A phenylalanine in a surface loop is the most distinctive residue of this site on a type II toxin-antitoxin system RelE family toxin from uncultured Methanobrevibacter sp. The binder was a nanobody (VHH), numbered here sequentially along the chain, as is the target. Nothing was measured: every structure and outcome came from a structure prediction model.

Target sequence: MTSKSSNRIFVSKEYRGFLDELKLSNPKLYERLCDKIREIRSNPFKSKFKNLKNTDGYRRARLGKFRIVYFVEGNKILITRIGLRSHVYKKDYTVNNFTINESY

Starting nanobody: QVQLVESGGRLVQTGGSLRLSCAASGDISSITYMGWFRQAPGKEREFVAAISRDGGNIYYADSVAGRFTISRDNAKNTVALQMNSLKPEDTAIYYCAALGYSRGRGGVFYWGQGTQVTVSS

Modelled complex:
Amino acid sequence: MTSKSSNRIFVSKEYRGFLDELKLSNPKLYERLCDKIREIRSNPFKSKFKNLKNTDGYRRARLGKFRIVYFVEGNKILITRIGLRSHVYKKDYTVNNFTINESY
Amino acid sequence: QVQLVESGGRLVQTGGSLRLSCAASGDISSITYMGWFRQAPGKEREFVAAISRDGGNIYYADSVAGRFTISRDNAKNTVALQMNSLKPEDTAIYYCAALGYSRGRGGVFYWGQGTQVTVSS
């Protein structure tokens, strides 16, 4: 969906590779993740997207057992982690891990 | 550190209108969004509205869309929430919120202390 003030999606370099591999190995899950990312892009503040426990400002969306952790900065949405709940909540975020992703 | 101060909460009748205001002070250069959340008794805090620093991105919860309007005054680092067609279901403590960016930590949410809005039937 393209809004009049479109958000741009940025994905950390580590998880860009994960998504690329997932597209080939499990295309159904890949498409579900893409749909969730588009939902985040449309309104990243929906109440169903929760603040990440023990952090300030990071939010997460759920897809089954997977979590998508992101941060909103102006018109940019930075996807910092994608993975199982236990993995995504244990690691601090850093800015230098992002690459530009124009496909969402 | 960012400080947020809300004002404007009060008792109003169903169908009435109310304007909330929030002023940000402190290290405000890092703030990317300001907005409002609310918490009714016995419920979790829920999103109401948010507006980006440049005003170009505005979001509303579905339950308030068309009735509430968020706006900002860039010169004063304030945001306002105009609430029209108020319903008893809008009764809650309304919290101003700011989302800032901090190098090394990523995003940081700041919260005000809240202002009570009560809508009588």
């Amino acid at each position: 969906m393209t809004s009049k003030s479109s958000n741009r999606i940025f994905v950390s370099k580590e998880y860009r590779g994960f998504l690329d591999e997932l597209k080939l190995s499990n295309p159904k899950l890949y498409e579900r993740l893409c749909d969730k990312i588009r939902e985040i892009r449309s309104n990243p503040f929906k109440s169903k997207f929760k603040n990440l426990k023990n952090t300030d400002g990071y939010r997460r969306a759920r897809l089954g057992k997977f979590r998508i952790v992101y941060f909103v900065e102006g018109n940019k949405i930075l996807i910092t982690r994608i993975g199982l709940r236990s993995h995504v909540y244990k690691k601090d975020y850093t800015v230098n891990n992002f690459t530009i992703n124009e496909s969402y | 550190q960012v400080q947020l101060v809300e004002s404007g909460g009060r008792l109003v009748q169903t169908g009435g209108s109310l304007r909330l205001s929030c002023a940000a002070s402190g290290d405000i250069s890092s703030i990317t969004y300001m907005g409002w959340f609310r918490q009714a008794p016995g419920k979790e805090r829920e999103f109401v509205a948010a507006i980006s620093r440049d005003g170009g991105n505005i979001y509303y919860a579905d339950s308030v869309a068309g009735r509430f309007t968020i706006s900002r005054d860039n010169a004063k680092n304030t945001v306002a929430l105009q609430m029209n067609s108020l319903k008893p279901e809008d009764t809650a403590i309304y919290y101003c919120a700011a989302l800032g960016y901090s190098r090394g930590r990523g995003g940081v949410f700041y919260w005000g202390q809240g202002t009570q809005v009560t809508v009588s039937s």

Round 1 made the swaps T32D in CDR1 and V108I in CDR3, and the result was predicted to bind far better than the start. The model had been unable to place the starting nanobody with confidence. Now D32 hydrogen bonded to the backbone of target G74, while I108 only grazed target D56. The carboxylate may have helped fix the pose, though neither swap was tested alone. This design became the running best.

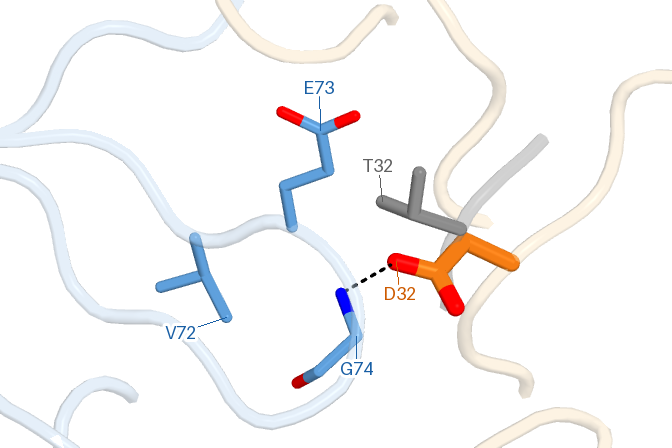
T32D near target V72, E73 and G74, with the old side chain in gray, the new one in orange and target residues in blue. Only one of the repeated predictions is pictured each time, with dashes for its possible hydrogen bonds; the discussion ignores those that don't recur across predictions.

Round 2 paired Y33L in CDR1 with G104V in CDR3 and gave a poorer predicted binder. Leucine still lay against target F45, V72 and G74 but could not supply the tyrosine's hydrogen bond to the G74 backbone. V104 merely brushed the target, as glycine had. The pose shifted, and new contacts apparently did not make up for losing others, including the D32 bond and the salt bridge from binder E44 to target K50.

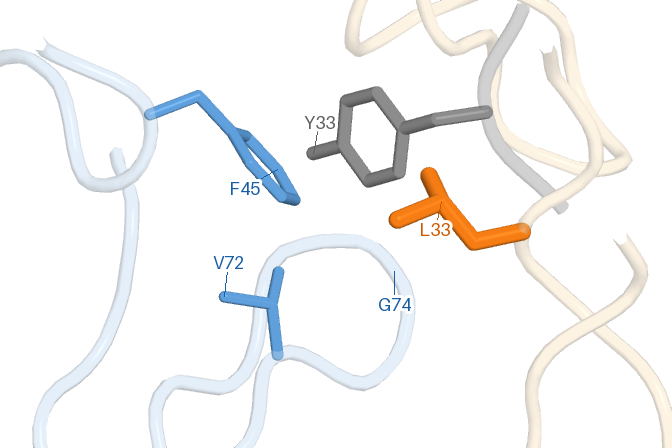
Y33L with target F45, V72 and G74.

In round 3, the CDR3 swaps L99V and G104Q were computed to be unfavorable. L99 had rested on target F45, whereas the shorter valine kept no steady contact, presumably for lack of reach. Q104 only skimmed target Y93, and binder F109 came away from target N51.

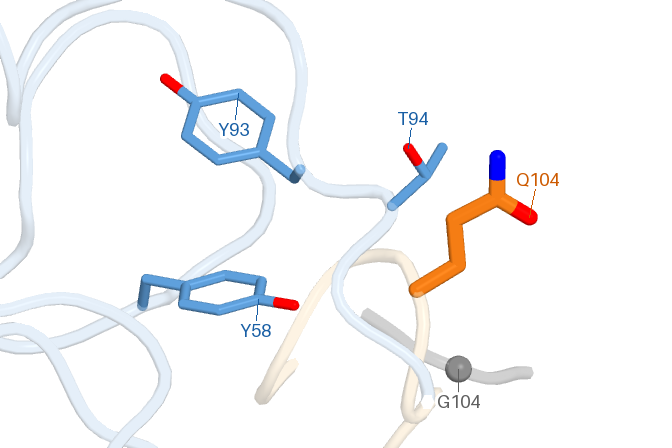
G104Q with target Y58, Y93 and T94.

Round 4 combined Y33A with N57G in CDR2, which was predicted to diminish binding sharply. No reliable pose remained. The swaps removed both the ring that covered target F45, V72 and G74 and the side chain that leaned on target N75, so either could have contributed.

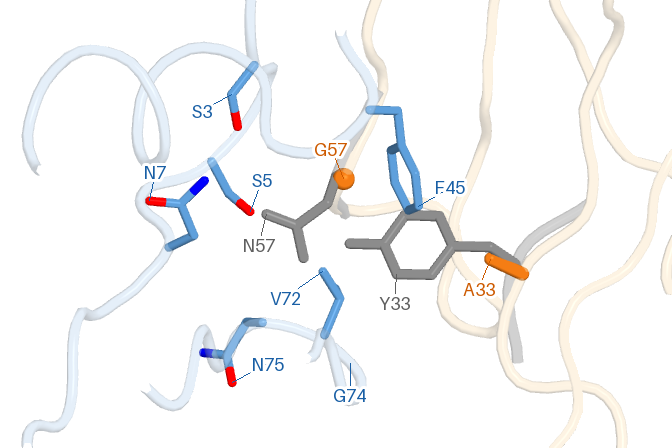
Y33A and N57G laid onto the earlier design's pose, with target N7, F45, V72, G74 and N75.

G107E, alone in CDR3, made the round 5 design less likely to bind, by the model. The glycine had formed backbone hydrogen bonds with target D56 and G57. Glutamate traded these for a salt bridge with target R59, and binder N57 and F109 lost their packing. Glycine's small size and flexibility probably allowed a close approach that was worth more than the charge pair.

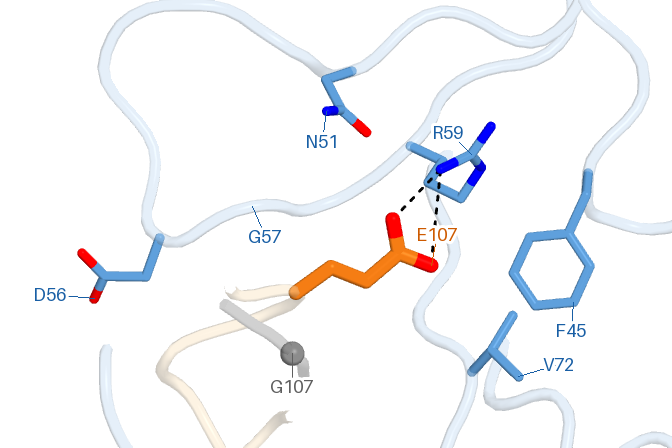
G107E with target N51, D56, G57 and R59.

Round 6 introduced G56Y and Y59H in CDR2, and the design was predicted to bind much worse. The model could no longer settle on a pose. Binder G56 had been only lightly in touch, but Y59 had stretched across target S42, N43, P44 and F45 and hydrogen bonded to N7. Histidine may have been too small for that role, or the new tyrosine too bulky.

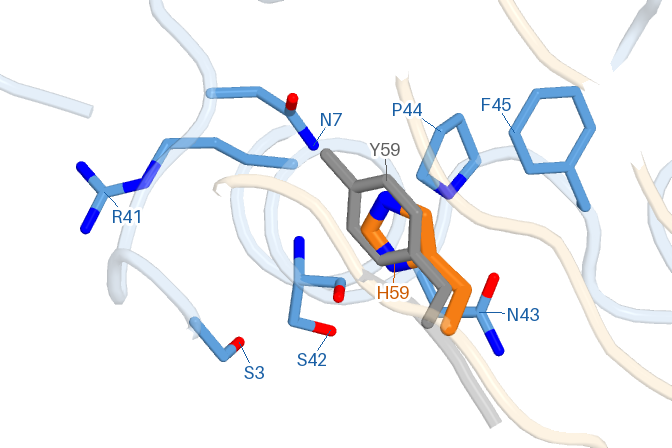
Y59H with target N7, S42, N43, P44 and F45.

Round 7 tried F109W at the end of CDR3, a swap predicted to boost binding. Phenylalanine had sat against target N51, while the larger indole lay on target F45, plausibly a better partner for an aromatic ring. CDR2 also gained hydrogen bonds, from N57 to the backbone of target S6 and N7 and from Y59 to target S5. W109 was carried into the running best.

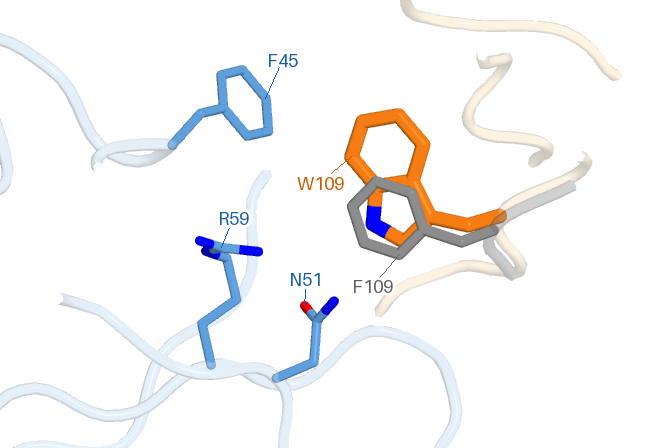
F109W with target F45, N51 and R59.

Round 8 reversed an earlier swap with D32T and added I58T in CDR2, yielding a far poorer predicted binder. T32 lost the hydrogen bond to target G74. I58 had packed against target K4 and paired with its backbone, but threonine hardly touched it. The CDR2 bonds gained in round 7 also disappeared. Two separate patches loosened together, so the cost could not be assigned to one swap.

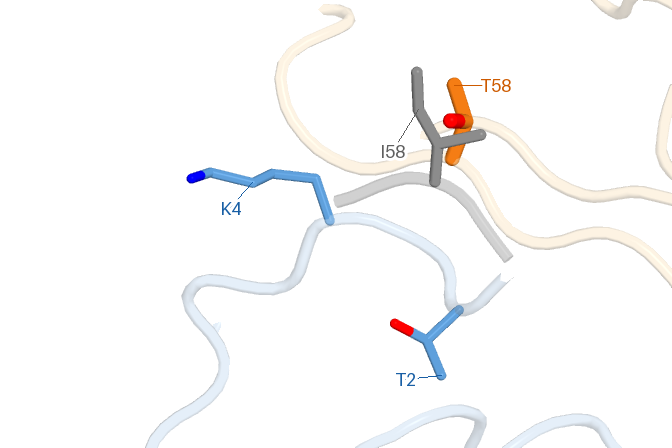
I58T with target T2 and K4.

In round 9, I58P alone was computed to be strongly unfavorable. Proline made no lasting contact with the target, and neighboring binder N57 gave up its bonds to the backbone of target S6 and N7, bonding to the S6 side chain instead. Proline lacks an amide hydrogen and restricts the chain, which probably spoiled the fit of CDR2 along the target's N-terminus.

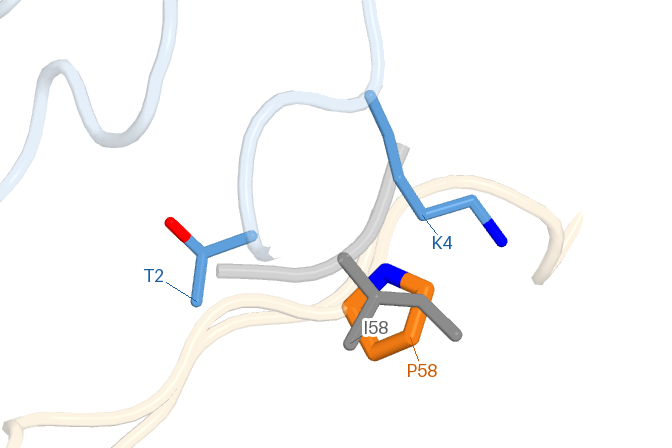
I58P with target T2 and K4.

With S29F in CDR1 and G104R in CDR3, the round 10 design was predicted to bind better. Position 29 had no steady contact before or after, and R104 only grazed target Y58 and T94. Binder N57 lost its packing on target N75, and binder G107 its bond to target D56. The contacts did not explain the gain. Both swaps joined the running best.

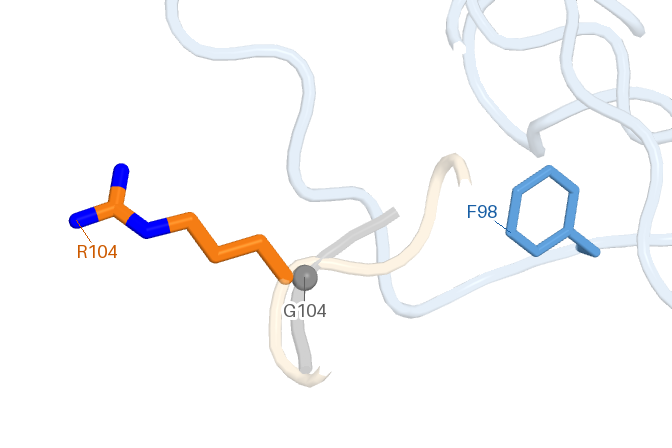
G104R with target F98.

Round 11 brought Y59W and W109H, leaving the nanobody far less likely to bind, by the model. It had no dependable pose. Both original rings had touched target F45, and Y59 had also bonded to target N7. Tryptophan lacks the tyrosine's hydroxyl and histidine offers less nonpolar surface than indole, so either swap might have disturbed this cluster.

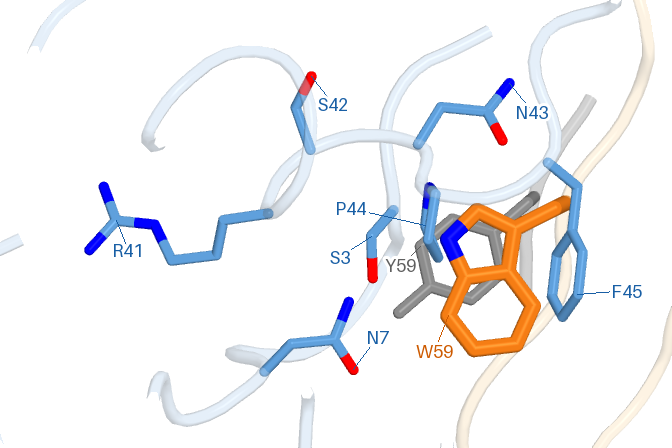
Y59W with target N7, S42, N43, P44 and F45.

R105F in CDR3, the only swap of round 12, was predicted to diminish binding. Arginine had made glancing contact with target Y58 and V95, and F105 formed a backbone hydrogen bond with target G57. That new bond leaves the decline unexplained, although losing a positive charge near the target's acidic D56 and E73 could have mattered.

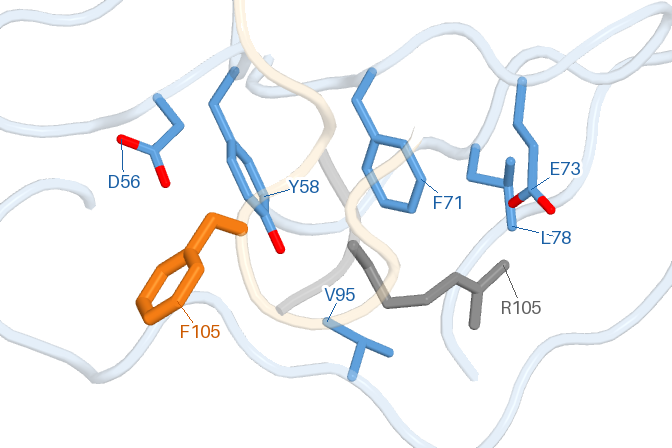
R105F with target D56, Y58, E73 and V95.

Round 13 tested Y59D by itself, and it was computed to be highly unfavorable. The model again found no trustworthy pose. A short, charged side chain could hardly replace a ring lying over target S5 and S42 through F45 while bonding to N7. This isolated position 59 as important and suggested that it had contributed in rounds 6 and 11.

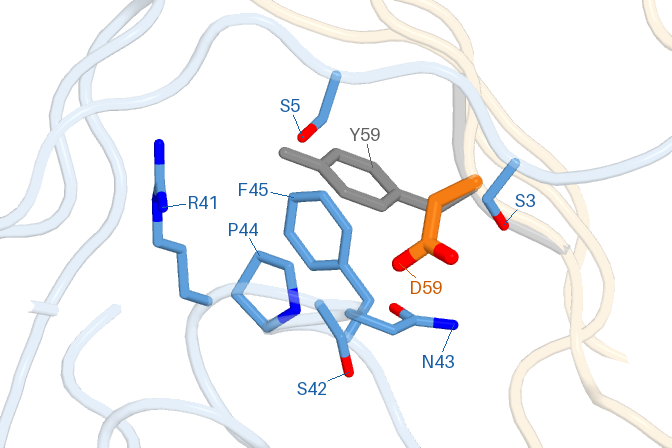
Y59D laid onto the earlier design's pose, with target S5, S42, N43, P44 and F45.

Round 14 made G56L and N57L in CDR2, with predicted binding essentially unchanged. L56 stayed peripheral, and L57 replaced hydrogen bonds to the target backbone with packing on target N7 and N75. Binder G55 and I58 also let go of target K4. Nonpolar contact may have compensated, which implies that losing K4 was not the whole story in rounds 8 and 9. The running best was retained.

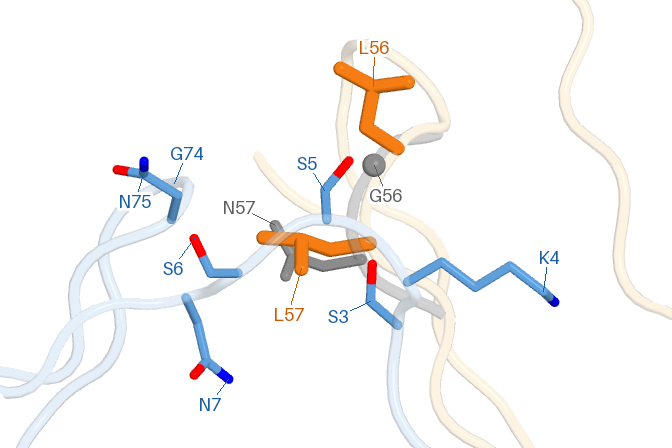
G56L and N57L with target K4, S5, S6, N7 and N75.

The CDR3 swaps L99R and R105K in round 15 produced a poorer predicted binder. R99 kept the contact with target F45, added packing on V72 and hydrogen bonded to its backbone. K105 made no steady contact, and binder Y59 left target S5. Despite further new contacts, the charge at position 99 may have been costly in a nonpolar patch, or R105 may have been missed.

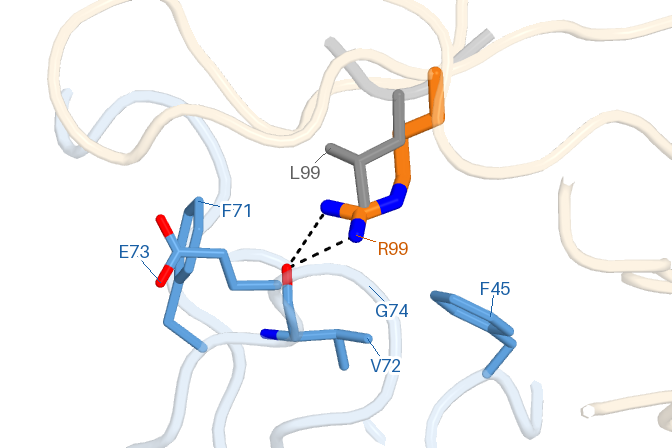
L99R with target F45, F71 and V72.

Round 16 combined Y33A with R104K, and the design was predicted to bind far worse. As in round 4, no convincing pose survived. Lysine kept the charge at a position that scarcely met the target, so the likelier cause was losing the tyrosine's packing on target F45, V72 and G74 and its bond to G74.

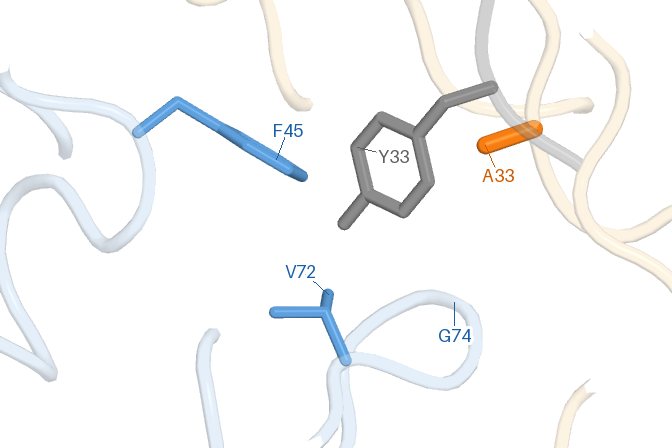
Y33A with target F45, V72 and G74.

The best design overall came from round 10 and carried S29F, T32D, G104R, V108I and F109W. It had a confidently modelled interface and was predicted to bind far better than the start.

Final nanobody: QVQLVESGGRLVQTGGSLRLSCAASGDIFSIDYMGWFRQAPGKEREFVAAISRDGGNIYYADSVAGRFTISRDNAKNTVALQMNSLKPEDTAIYYCAALGYSRRRGGIWYWGQGTQVTVSS

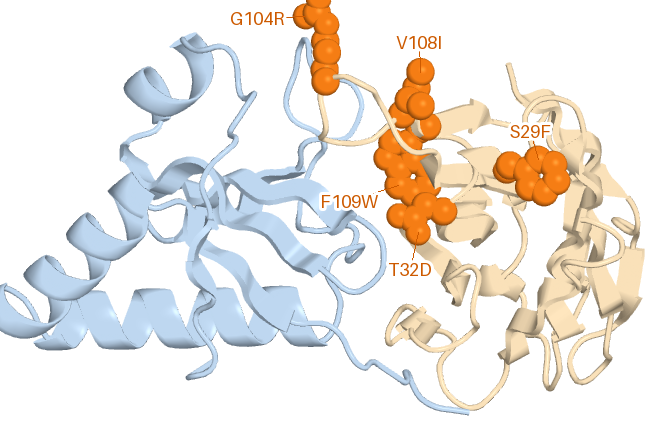
The whole final complex, with the target in pale blue, the binder in pale orange and side chains that differ from the start as orange spheres.

Above all, the predictions favored enclosing target F45 with aromatic and nonpolar side chains, here binder Y33, F47, A50, Y59, L99 and W109. Tyrosine at 59 and tryptophan at 109 had the support of single swaps, while the case for Y33 and L99 rested on paired ones. Around that core, the favored design offered hydrogen bonds to the target's backbone: D32 and Y33 to G74, CDR2 with isoleucine at 58 along the N-terminus, and a glycine at 107 against G57. Binder E44 added a salt bridge to target K50. Arginine was preferred at binder position 105 for unclear reasons, and positions 56 and 57 tolerated a pair of leucines.

The predictions argued against shrinking the side chains around target F45, and against aspartate at binder position 59, proline at 58 and glutamate at 107. An added salt bridge or hydrogen bond did not by itself make a better predicted binder.